The surface this nanobody covers on SlyD, an FKBP-type peptidyl-prolyl cis-trans isomerase from Segatella, is built from strands, the loops around them and a helical stretch toward the end of the chain. It mixes aromatic and aliphatic side chains with polar and charged ones.

The target sequence: MNEKKNKFFAISYTLYDTTNGKQELVEKTTEDKNFNFITGMGIALEAFEKQVLDLNTGDKFEFTLSPTEAYGERDENYVLELEKEIFSRDGKFDDENVKVDAVLPLRSGDGKIFYGRVLNITDEKVKIDMNHPLAGKQLSFKGEVVETHEATVEEMAKWASMMSGEGGCSGCGGNCDGNCGDGGCNCGDGSCDCGK

The starting nanobody: QVQLQESGGGLVQAGGSLRLSCAASGTLSRLNIMGWYRQAPGKERELVAGIANNGIIDYADSVKGRFTISRDNAKNTVYLQMNSLKPEDTAVYYCAVHDYNYLSSSNTLQYWGQGTQVTVSS

All structures and outcomes here are computed, so treat them as plausible predictions that no experiment has checked. Residues are numbered sequentially along each chain, not by an antibody scheme. Each candidate is made from, and compared with, the best design so far, called the reference.

Tyr102Asp, in the binder's CDR3 loop, gives a poorer predicted binder than the starting design. Neither version settles into a reliable position on the target, so contacts cannot explain the difference. The replacement trades a large aromatic ring for a short, negatively charged side chain, which may be harder to bury. Tyr102 stays.

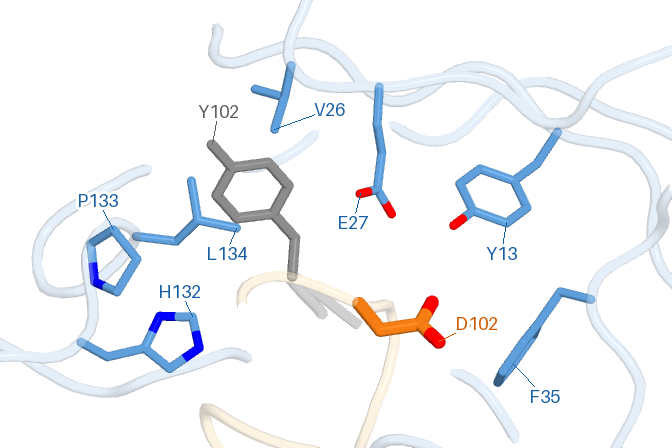
Tyr102Asp, with the old side chain in gray, the new one in orange and target residues, including Val26, Glu27, Pro133 and Leu134, in blue. Only one of the repeated predictions is pictured each time, with dashes for its possible hydrogen bonds; the text goes by what most predictions agree on, which may be fewer bonds.

Asn107Ser, also in CDR3, leaves predicted binding about the same. One small polar side chain gives way to a smaller one, and the model remains unsure where the nanobody sits. The starting design is still the reference.

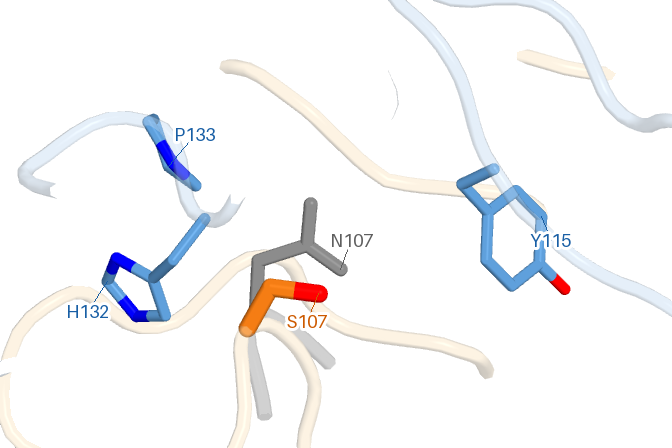
Asn107Ser beside the target's Tyr115, His132 and Pro133.

With Thr27Trp in CDR1, the candidate is expected to be neither a stronger nor a weaker binder. Tryptophan offers much more surface to bury than threonine, but no dependable binding arrangement emerges, and the replacement is dropped.

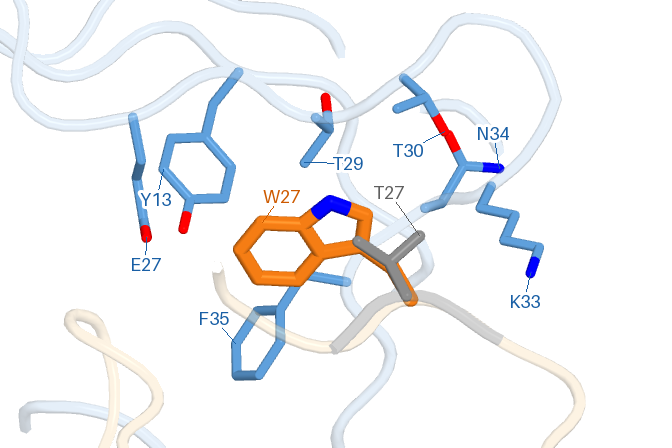
Thr27Trp, with the old binder laid onto the new pose, near the target's Glu27, Lys33 and Phe35.

Ser105Pro, in CDR3, is expected to make a much stronger binder. The nanobody now takes a well-defined position, with its new proline resting against the target's Ala44. Proline restricts the backbone and supplies a small nonpolar ring, so it may both hold the loop in a suitable shape and complement alanine's methyl group. This candidate becomes the reference.

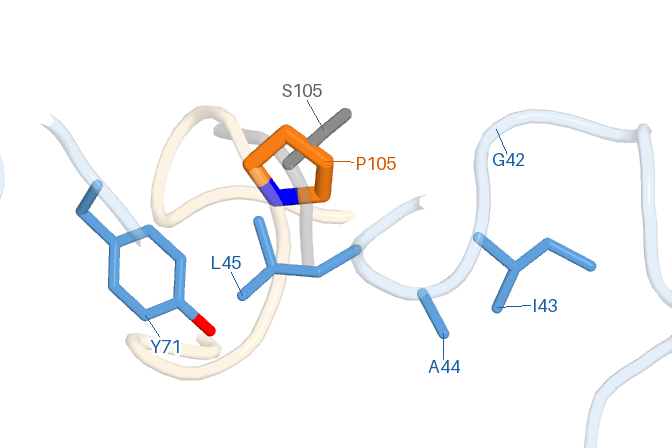
Ser105Pro among the target's Gly42, Ile43, Ala44, Leu45 and Tyr71.

Next door, Ser104Gln yields a far poorer predicted binder. In the reference, the binder's Ser104 makes a backbone hydrogen bond to the target's His132; with glutamine, the complex can no longer be placed reliably. Glutamine has the same backbone, so the likely difficulty is finding room for its longer side chain. Serine is kept.

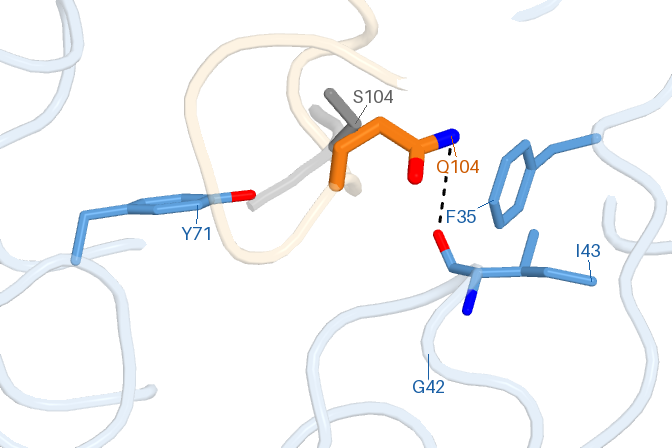
Ser104Gln with target residues Phe35, Gly42, Ile43 and Tyr71.

The Asn107Tyr candidate is expected to be a much weaker binder. The binder's Asn107 lies against the target's His132 and Pro133, and with tyrosine there the whole arrangement becomes uncertain. A bulky ring may not fit. That would agree with the neutral result for serine, although serine was tried before the nanobody had a defined position. Asn107 remains.

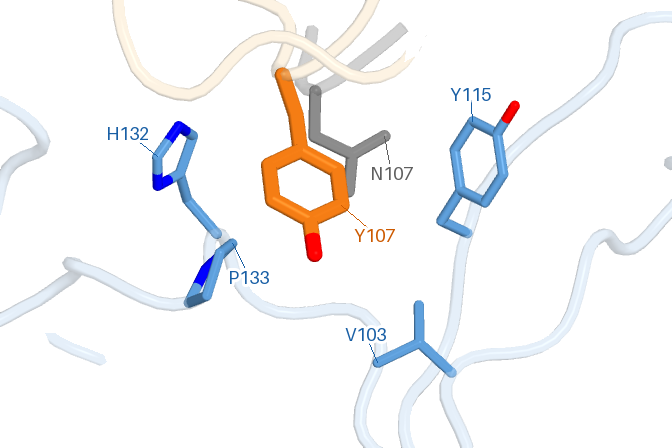
Asn107Tyr near the target's Val103, Tyr115, His132 and Pro133.

Ser104Asp makes a far poorer predicted binder and is set aside. The defined complex, with its backbone hydrogen bond to the target's His132, gives way to an uncertain one. Since neutral glutamine and charged aspartate both do badly, charge alone is an unlikely cause. Both are larger than serine, which suggests a tight spot in the loop.

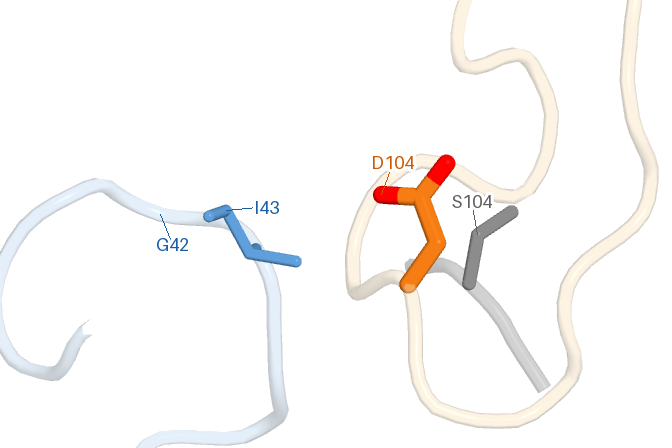
Ser104Asp beside target residues Gly42 and Ile43.

Leu103Ser, also in CDR3, is expected to produce a much weaker binder. The reference's leucine touches the target's Tyr13 and makes a backbone hydrogen bond to its Tyr71, whereas the serine version has no trustworthy placement. A small hydroxyl-bearing side chain probably cannot replace leucine's hydrophobic surface against an aromatic ring. The reference stands.

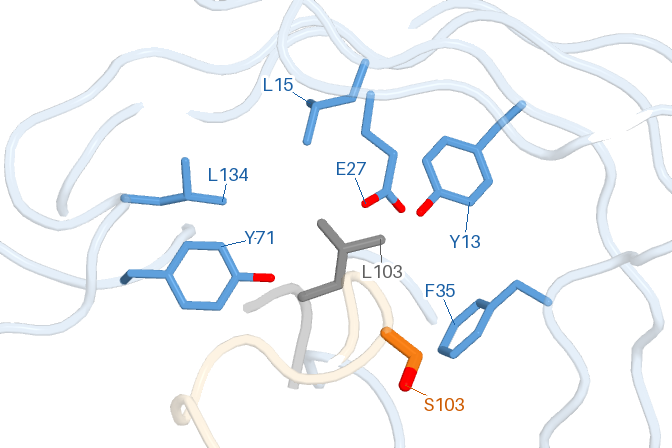
Leu103Ser, laid onto the earlier design's pose, with the target's Tyr13, Leu15, Phe35 and Tyr71.

Leu103Ile gives a poorer predicted binder. Isoleucine keeps both of leucine's contacts, adds packing against the target's Phe35, Ala44, Phe48 and Phe141, and forms a backbone-to-backbone hydrogen bond with its Leu45. Elsewhere, some contacts appear, such as binder Ile33 against target Tyr115, while the binder's Gln1 loses target Trp159 and Met162 and its Tyr100 loses target Val103. These exchanges do not clearly explain the result, though isoleucine's branch near the backbone may subtly reshape the loop. More local contacts need not mean a better design, and leucine stays.

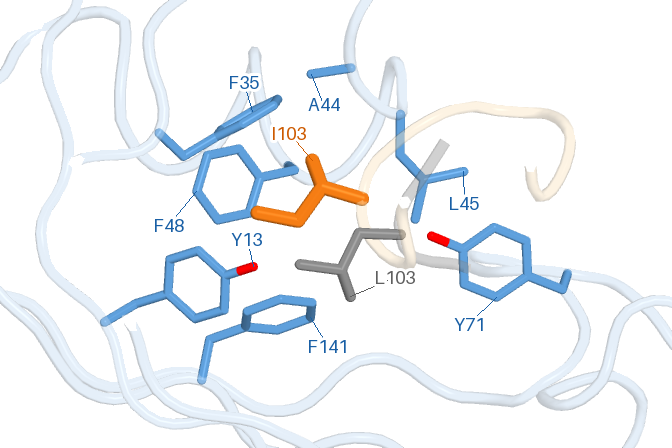
Leu103Ile among the target's Tyr13, Phe35, Ala44, Leu45, Phe48, Tyr71 and Phe141.

In CDR2, Asp58Glu leaves expected binding essentially unchanged. Either acid forms a salt bridge with the target's Arg107, whose flexible side chain can presumably accommodate the extra length. The binder gains hydrogen bonds from Tyr37 to target Arg107 and from Asn107 to the backbone of target Tyr115, while its Gln1 leaves target Met162. The reference keeps aspartate.

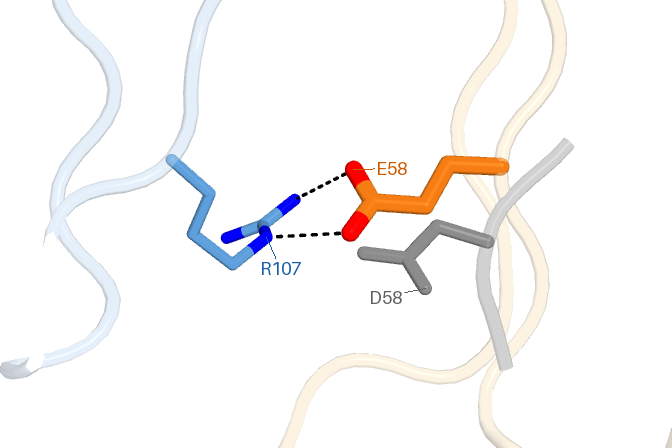
Asp58Glu and the target's Arg107.

With Leu103Tyr, the nanobody is expected to be a weaker binder. It shifts on the target, and the tyrosine lies against the target's Val26, Glu27 and Leu134 instead of Tyr13. The binder's Tyr102 loses its own contacts with that valine and glutamate and, among other rearrangements, the backbone hydrogen bond to target Tyr71 passes to binder Ser104. The larger ring seems to fit poorly in leucine's place and to displace its neighbor. It is not carried forward.

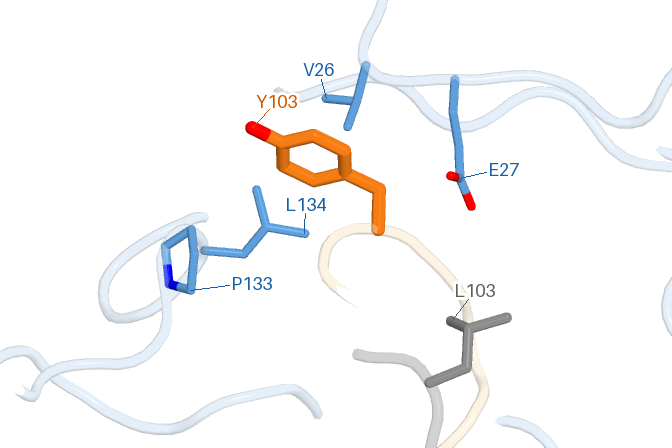
Leu103Tyr, with the old binder laid onto the new pose, near the target's Val26, Glu27, Pro133 and Leu134.

Tyr100Asn, in CDR3, results in a far poorer predicted binder. The binder's tyrosine sits against the target's Val103 and Tyr115, and without it the model cannot locate the nanobody with confidence. Asparagine is probably too short and polar to cover this hydrophobic patch, so Tyr100 is retained.

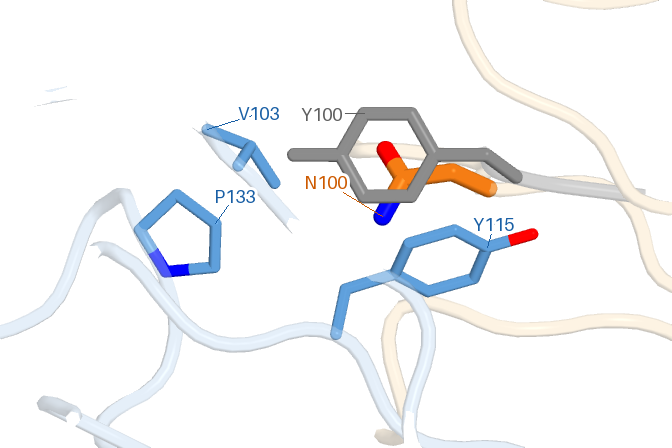
Tyr100Asn with target residues Val103, Tyr115 and Pro133.

Ile33Val, in CDR1, gives a better predicted binder. Isoleucine touches the target's Pro105 and Ile113. Valine, one carbon smaller, keeps the first contact, gives up the second and gains a backbone hydrogen bond to the target's Tyr115. Trimming the side chain may let the backbone approach more closely while keeping a nonpolar surface. The new reference carries Ile33Val/Ser105Pro.

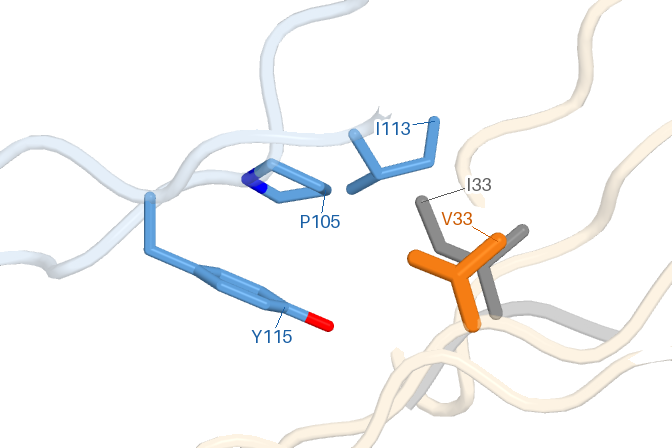
Ile33Val beside the target's Pro105, Ile113 and Tyr115.

On this background, Ser104Gln is expected to make a much weaker binder. Glutamine preserves the backbone hydrogen bond to the target's His132 and adds a hydrogen bond to the backbone of its Ile43, but the nanobody moves. Making room for the longer side chain apparently costs more than the new bond returns, and serine stays.

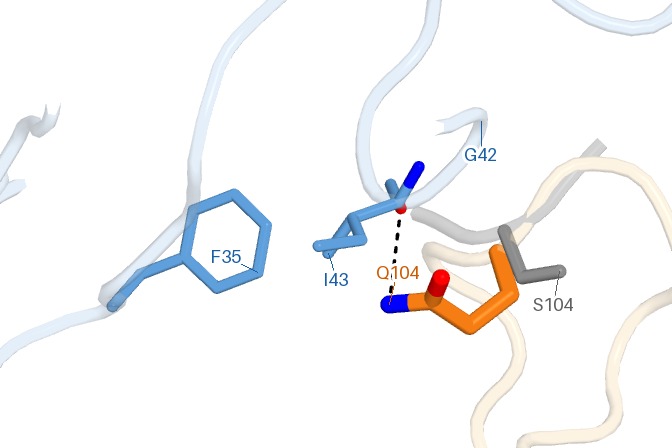
Ser104Gln near the target's Phe35, Gly42 and Ile43.

Tyr102Leu produces a better predicted binder. The tyrosine contacts the target's Val26, Glu27 and Pro133, with backbone hydrogen bonds to its Tyr71 and His132. Leucine lets go of Val26 and Tyr71, keeps the rest and reaches the target's Leu134. Elsewhere, the target's Lys33 gains a salt bridge with binder Asp99 and a backbone hydrogen bond with binder Thr27, while binder Tyr100 leaves target Val103. A compact hydrophobic side chain seems to suit this patch, consistent with the earlier poor showing of aspartate, though the new polar contacts may also contribute. This candidate becomes the reference.

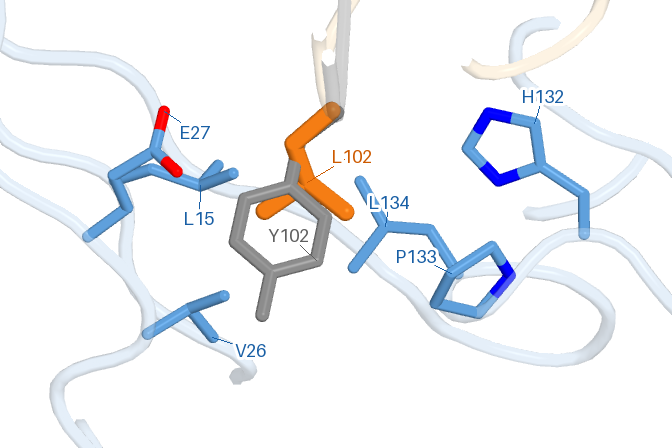
Tyr102Leu among the target's Val26, Glu27, His132, Pro133 and Leu134.

The best design overall is Ile33Val/Tyr102Leu/Ser105Pro. It is expected to be a much stronger binder than the starting nanobody, and its interface is modelled with confidence.

Its sequence: QVQLQESGGGLVQAGGSLRLSCAASGTLSRLNVMGWYRQAPGKERELVAGIANNGIIDYADSVKGRFTISRDNAKNTVYLQMNSLKPEDTAVYYCAVHDYNLLSPSNTLQYWGQGTQVTVSS

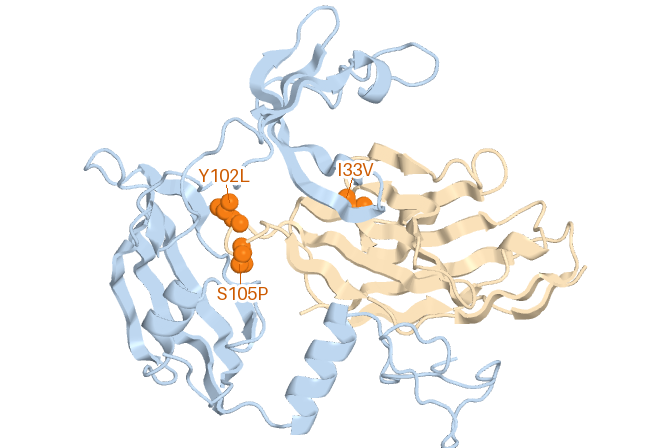
The whole final complex, with the target in pale blue, the binder in pale orange and the Ile33Val/Tyr102Leu/Ser105Pro side chains as orange spheres.

For this target, the predictions favor an interface carried mainly by a closely fitting CDR3. They prefer an aromatic Tyr100 against the target's Tyr115, a hydrophobic Leu102 against its Pro133 and Leu134, and Leu103 among its Tyr13, Phe35 and Phe141. The loop continues best with a small Ser104 bonded through the backbone to target His132, a rigid Pro105 on target Ala44, and a compact Asn107 beside target His132 and Pro133. Outside CDR3, they favor valine at binder position 33 and accept either acid at position 58, opposite the target's Arg107.

On the binder, they disfavor asparagine in place of the ring at 100, aspartate at 102, larger side chains at 104 and a bulky ring at 107. At 103, even the closely related isoleucine falls short of leucine, so the predictions appear to reward side-chain shape as well as hydrophobicity.